Researcher: The target is a bacterial VapC family toxin from a type II toxin-antitoxin system.

Target sequence: MLDIDDEARTLAEKIISNKGMPEEFPEDALHIAVAAVNGIEVIITWNIGHLNNPFTRKKIRQIVENQGYACPEICSPDELLEVKK

Starting minibinder: SLIRILIERIVVNGKGPSIRAREMTVSPDQLESVVEEMREQHRRVRRAIKGFSPEELRRASRAFGPDFIDVNQ

Predicted structure:
């Protein structure tokens, strides 16, 4: 279980304020921020629909990397096993 | 060759479904079993929400995204 600290909250706010993610999805921004701060390499989630846009993913990566963190990869369970869609 | 991953899990409780995050450290060989566990949990959530009102479904759709909840789109 990962802790949510001030560092992660600050990064999540940057993701939203720089329009990497809509304000309606603060929980998703927080999960990305927690993963980045803690050095997580991959986020696996069924909740990928609003992130299934390469420009959105690119913008999030730019924001996270500009703050000095490696951006985790975000994928669905099916993508992880190369399952055909 | 271990990979630190964050798994978003769906939990259904008295207030309805919510998303929980869990960190795991796994080898590539363990990824298949992680995916199968996530698929089974996904099936359980879909069964649990079949009786939800339109308002409950809308709230869940915002939490889980359209690909998970709205089978008619």
């Amino acid at each position: 279980m990962l802790d949510i600290d001030d560092e992660a909250r600050t990064l999540a706010e940057k993701i939203i304020s720089n329009k990497g993610m809509p304000e309606e999805f603060p929980e998703d921004a927080l999960h990305i921020a927690v993963a980045a701060v803690n050095g997580i390499e991959v986020i696996i989630t069924w909740n990928i629909g609003h992130l299934n846009n390469p420009f959105t993913r690119k913008k999030i990566r730019q924001i996270v990397e500009n703050q000095g963190y490696a951006c985790p990869e975000i994928c669905s369970p099916d993508e992880l096993l190369e399952v055909k869609k | 060759s271990l990979i630190r991953i964050l798994i978003e899990r769906i939990v259904v409780n008295g207030k309805g479904p919510s998303i929980r995050a869990r960190e795991m450290t796994v080898s590539p060989d363990q990824l298949e079993s992680v995916v199968e566990e996530m698929r089974e949990q996904h099936r359980r959530v879909r069964r649990a929400i079949k009786g939800f009102s339109p308002e409950e479904l809308r709230r869940a759709s915002r939490a889980f995204g359209p690909d998970f909840i709205d089978v008619n789109q």

The structures and changes in binding discussed here are all predictions, not measurements.

What does R4F/I19K do to the binder?

Modeller: Predicted binding is weaker, so the starting design remains the baseline. The mutations put an aromatic ring on the first strand and a charge on the second. Neither design can be placed reliably on the target, so contacts cannot explain the difference.

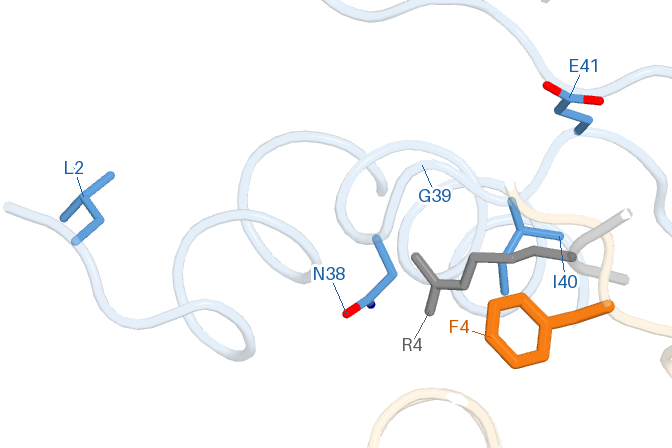
R4F near target Leu2, Asn38, Ile40 and Glu41, with the old side chain gray, the new one orange and target residues blue. Each close-up shows one of several predicted models, with close polar atoms joined by dashes; the text goes by what most predictions agree on, which may be fewer bonds.

Researcher: What about E8L/E23A?

Modeller: This mutant is a far better predicted binder and becomes the baseline. There is now a defined pose: Leu8, on the first strand, rests against target His31, Ile43 and Thr45, and its backbone hydrogen-bonds to that of target Ile44. Ala23, on the second strand, only grazes target Ile40. Leucine plausibly suits this partly nonpolar patch because burying glutamate's charge is costly, but either mutation could contribute.

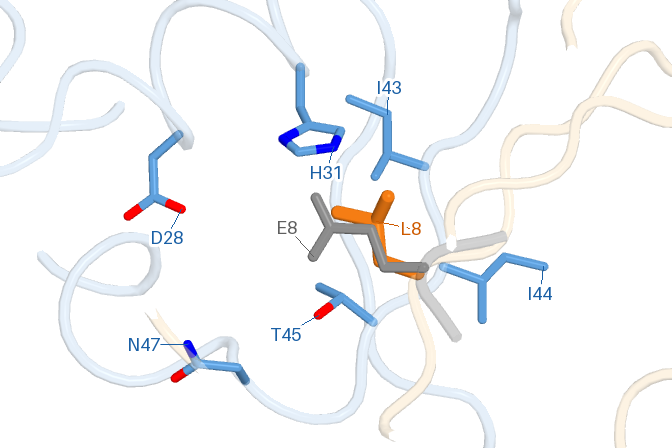
E8L among target Asp28, His31, Ile43, Ile44, Thr45 and Asn47.

Researcher: And L2M on that background?

Modeller: Predicted binding is about the same, and the baseline stays. Leucine and methionine in this binder loop both just brush target Glu41. A hydrogen bond appears between the backbone of binder Ala63 and target Asn47, without evident benefit.

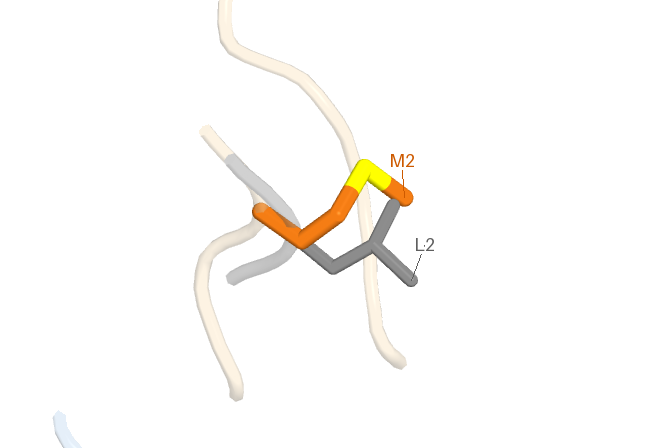
L2M, with no target residue near enough to draw.

Researcher: How does I10P fare?

Modeller: It gives stronger predicted binding and joins the baseline. Ile10, on the first strand, has no consistent target contact, whereas Pro10 lies against target Trp46, as binder Phe68 now does too. Proline rings often sit well against aromatic faces, which may explain the gain.

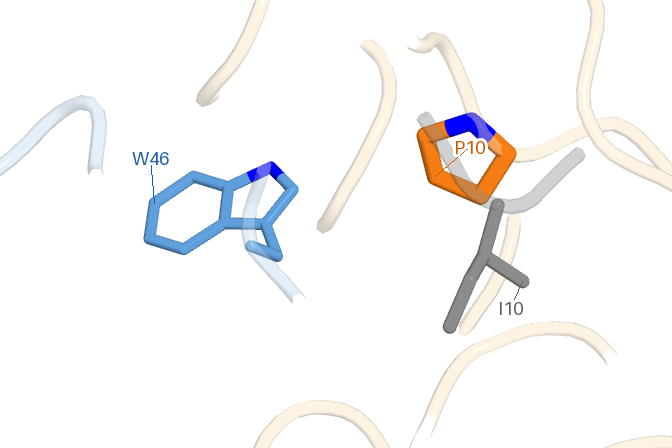
I10P beside target Trp46.

Researcher: What happens with R39F, in the first helix?

Modeller: There is little change in predicted binding, so Arg39 stays. Arginine leans on target Trp46 and forms a salt bridge with Asp78. Phenylalanine gives up the bridge but touches both residues, plus target Pro77 and Leu81. The added packing may offset the lost charge pairing.

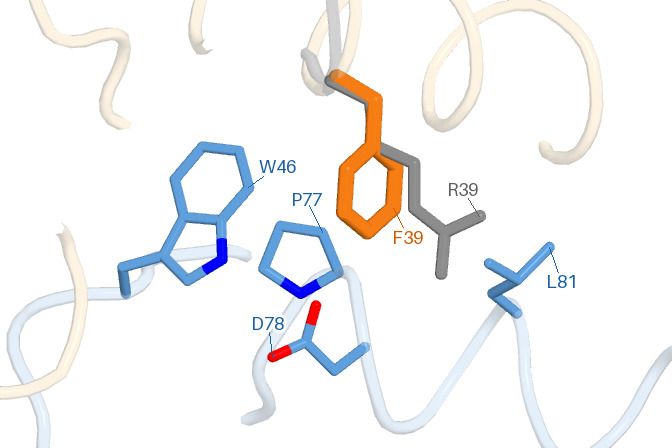
R39F with target Trp46, Pro77, Asp78 and Leu81.

Researcher: And D67A, in the third helix?

Modeller: The mutant is a comparable predicted binder and is not kept. Binder Asp67 only skims target Trp46 and Gly49 here, and alanine retains the light touch on Gly49. Binder Leu6 also loses contact with target Ile43, apparently at little cost.

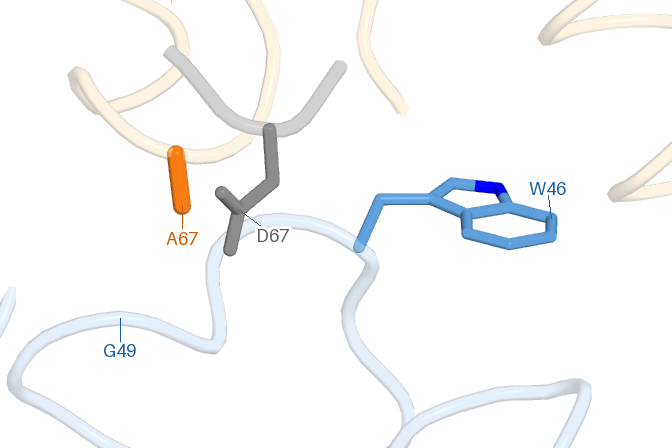
D67A near target Trp46 and Gly49.

Researcher: What comes of I7F/V35N?

Modeller: Predicted binding is far weaker, and both are dropped. Binder position 7 hardly reaches target Ile44 with either side chain. Val35, in the first helix, nestles against target Pro77, Leu80 and Leu81, while asparagine makes no lasting contact. A polar amide probably suits that hydrophobic patch poorly, though I7F may share the blame.

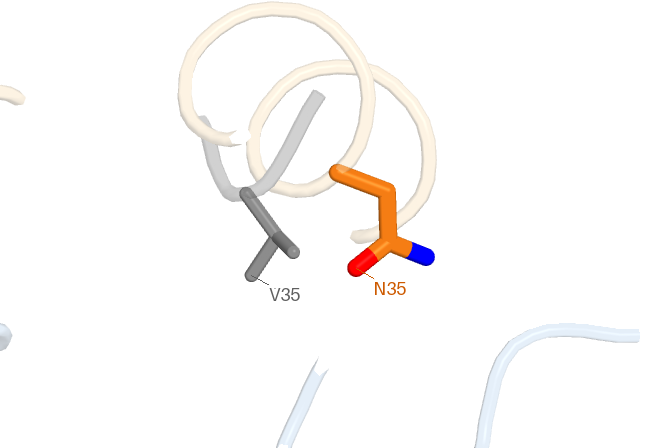
V35N, with the old binder laid onto the new pose and no target residue close enough to show.

Researcher: How about V34L/H42I, both in that helix?

Modeller: It is a poorer predicted binder, so the baseline stands. Position 34 loses its faint contact with target Ile44, while position 42 still meets target Trp46. Binder Ile19 and Phe64 gain contact with that tryptophan as Arg39 loses it, and binder Met38 reaches target Thr45. The rearranged packing may fit less well, but the contacts offer no clear cause.

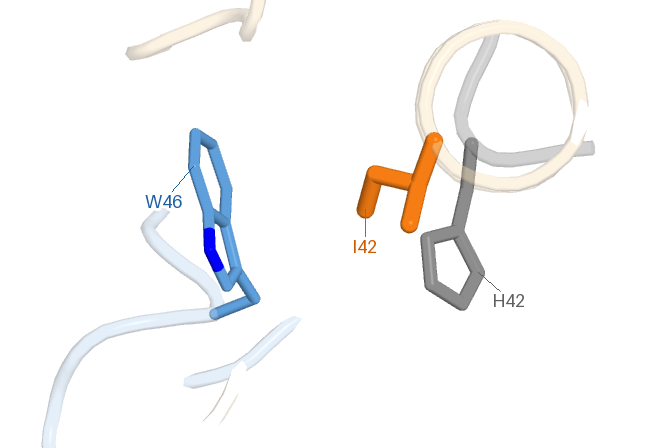
H42I next to target Trp46.

Researcher: What does R4I/V35F do?

Modeller: It leaves predicted binding much weaker, with no reliable pose, and is discarded. In the baseline, binder Arg4 hydrogen-bonds to the backbone of target Asn38, lies against Ile40, and pairs its backbone with Glu41 and Val42. Isoleucine cannot make side-chain hydrogen bonds, and phenylalanine may be too bulky where Val35 meets target Pro77, Leu80 and Leu81. Either could be responsible.

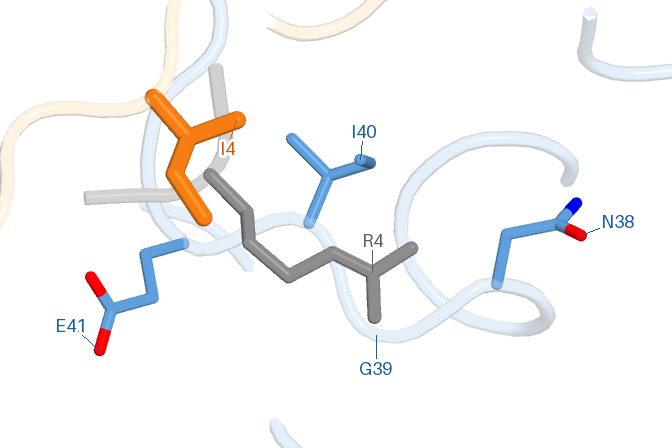
R4I alongside target Asn38, Gly39, Ile40 and Glu41.

Researcher: And L8Y?

Modeller: This is a far poorer predicted binder, so Leu8 stays. Tyrosine keeps the contacts with target His31, Ile43 and Thr45 and the backbone pairing with Ile44. Nearby, however, binder Ile7 replaces Ile5 against target Ile44, and binder Ile19 loses target His31. The larger, more polar ring may disturb its neighbours' fit.

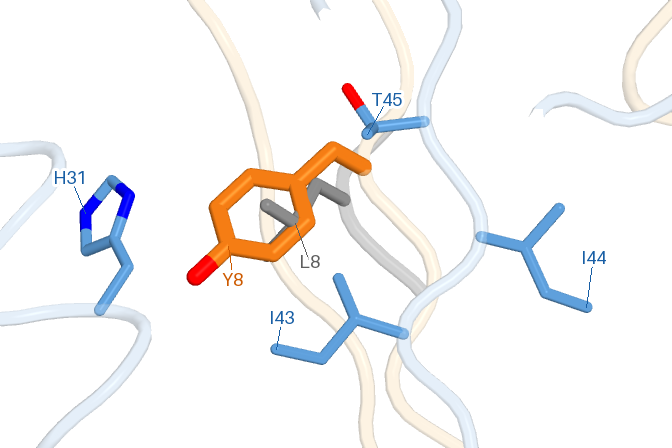
L8Y among target His31, Ile43, Ile44 and Thr45.

Researcher: What is the effect of I3L?

Modeller: Predicted binding holds level, and the baseline is unchanged. On the first strand, leucine keeps isoleucine's contact with target Glu41 and adds Val42, while binder Glu32 reaches target Leu81. These additions seem to count for little.

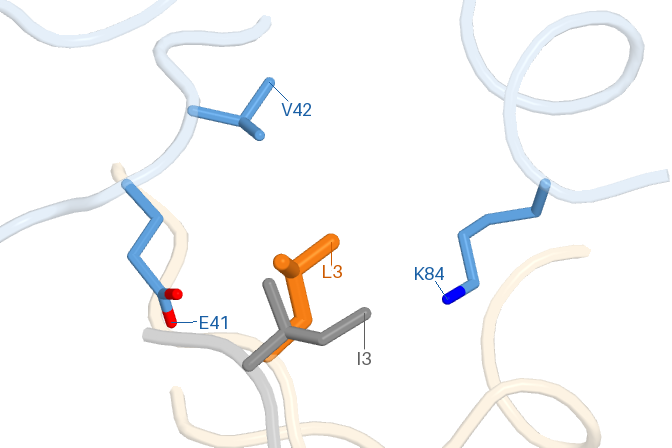
I3L with target Glu41, Val42 and Lys84.

Researcher: How does F64N, in the second helix, compare?

Modeller: Its predicted binding is weaker, so Phe64 is retained. Phenylalanine only grazes target Asn47, and asparagine has no persistent contact. Elsewhere, binder Leu6 loses target Leu2 and binder Phe68 loses target Trp46, suggesting that Phe64 helps position other interface residues.

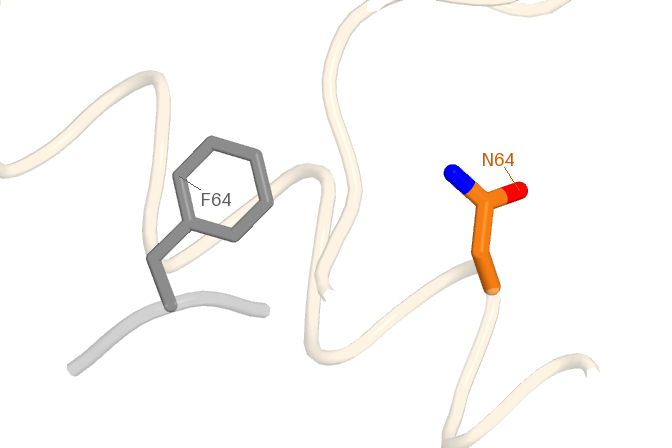
F64N, with the old binder superimposed on the new pose and no target residue within drawing range.

Researcher: What about R4D/L6A, on the first strand?

Modeller: The pair makes a poorer predicted binder and is set aside. Backbone pairing survives, but Asp4 loses the hydrogen bond to target Asn38 and brings a negative charge near target Glu41. Ala6 still touches target Ile40 but lacks leucine's reach to Leu2 and Ile43. Binder Leu31 also replaces Val35 against target Leu80. Repulsion and reduced packing are both plausible causes, and this mutant cannot separate them.

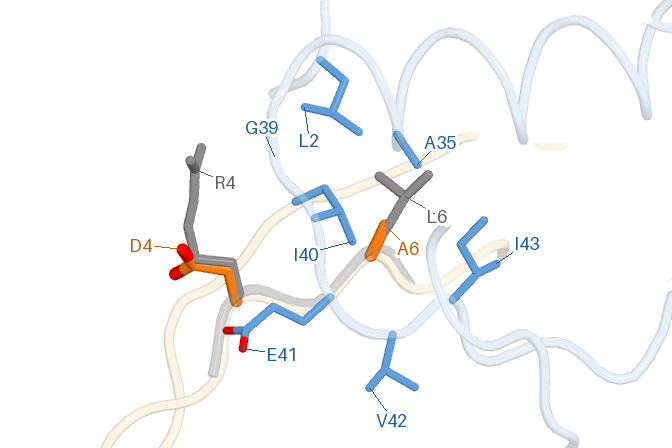
R4D/L6A near target Leu2, Ala35, Ile40, Glu41, Val42 and Ile43.

Researcher: And I3R/E55A?

Modeller: Predicted binding is essentially unchanged, and neither is carried forward. Arg3 touches target Glu41 more lightly than isoleucine does, forming no salt bridge despite the opposite charges. Binder position 55, in the second helix, has no stable target contact either way.

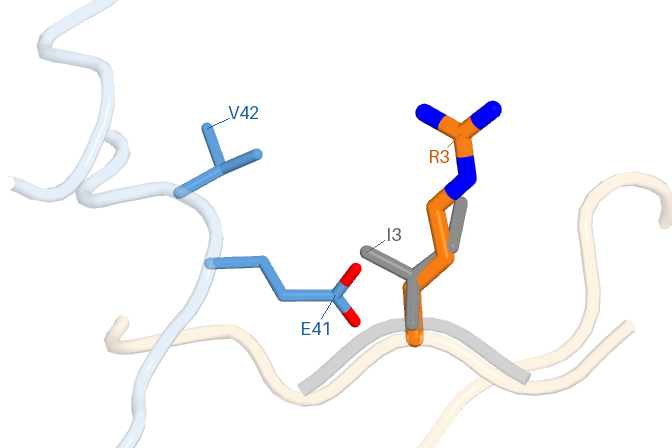
I3R beside target Glu41 and Val42.

Researcher: What does I5V give?

Modeller: A similar predicted binder, so the baseline keeps Ile5. Both side chains rest on target Ile44 from the first strand, so isoleucine's extra carbon appears dispensable.

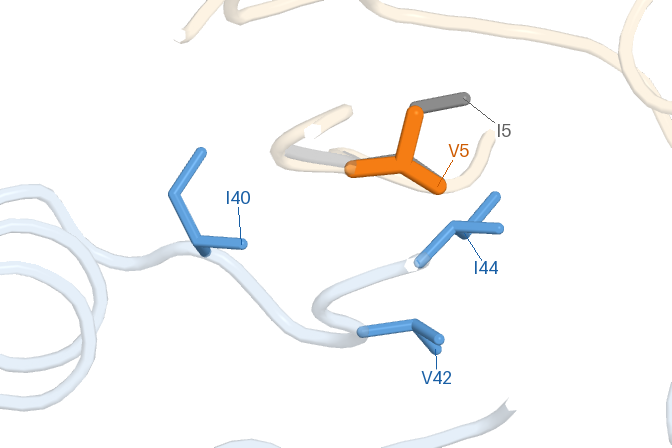
I5V with target Ile40, Val42 and Ile44.

Researcher: How does A21L/V71A fare?

Modeller: Predicted binding is stronger, and both enter the baseline. On the second strand, Ala21 scarcely reaches target Leu2, whereas Leu21 sits against target His31. In a loop, Ala71 brushes target Trp46 where valine has no regular contact. Binder Leu6 loses target Ile43. Leucine covering the histidine ring is a plausible source of the gain, although the mutations are not examined separately.

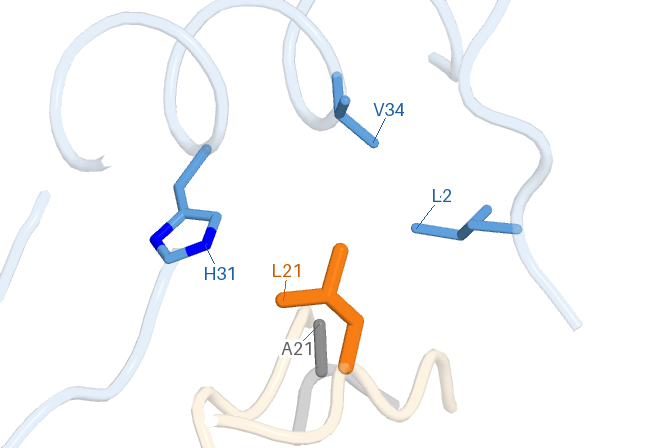
A21L near target Leu2, His31 and Val34.

Researcher: Which design is best overall?

Modeller: The one carrying E8L/I10P/A21L/E23A/V71A. It is a far better predicted binder than the start, with a confidently modelled interface.

Final sequence: SLIRILILRPVVNGKGPSIRLRAMTVSPDQLESVVEEMREQHRRVRRAIKGFSPEELRRASRAFGPDFIDANQ

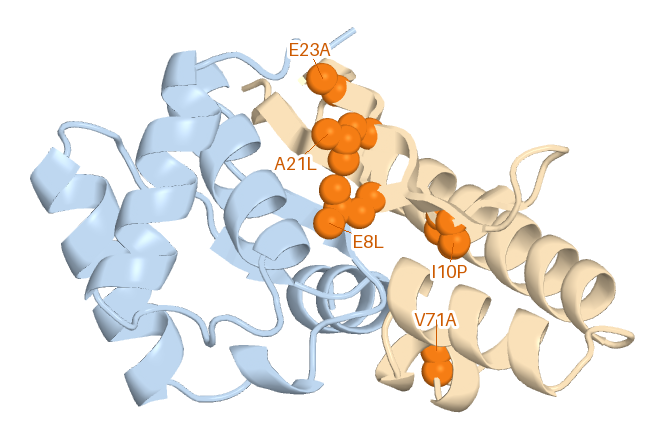
The final complex, with the target pale blue, the binder pale orange and side chains that differ from the start as orange spheres.

Researcher: What does this target want from a binder?

Modeller: The predictions favor a strand whose positions 4, 6 and 8 pair with the backbone of target Glu41, Val42 and Ile44. Along it, Arg4 supplies a hydrogen bond to target Asn38, and aliphatic side chains do the packing: isoleucine or valine at 5, and leucine at 6 and 8.

Around that strand, they favor covering the target's rings and hydrophobic patches. Binder Leu8, Ile19 and Leu21 meet target His31. Binder Pro10, Arg39, His42 and Phe68 surround target Trp46, with phenylalanine serving about equally at 39 and Phe64 probably lending support. The small, nonpolar binder Val35 fits against target Pro77, Leu80 and Leu81. Binder positions 2 and 3 appear tolerant.

The predictions argue against tyrosine at 8 and asparagine at 64. With less certainty, because the evidence comes from paired mutations, they also disfavor glutamate at 8, replacing Arg4, shrinking Leu6, a polar or bulky residue at 35, and V34L/H42I.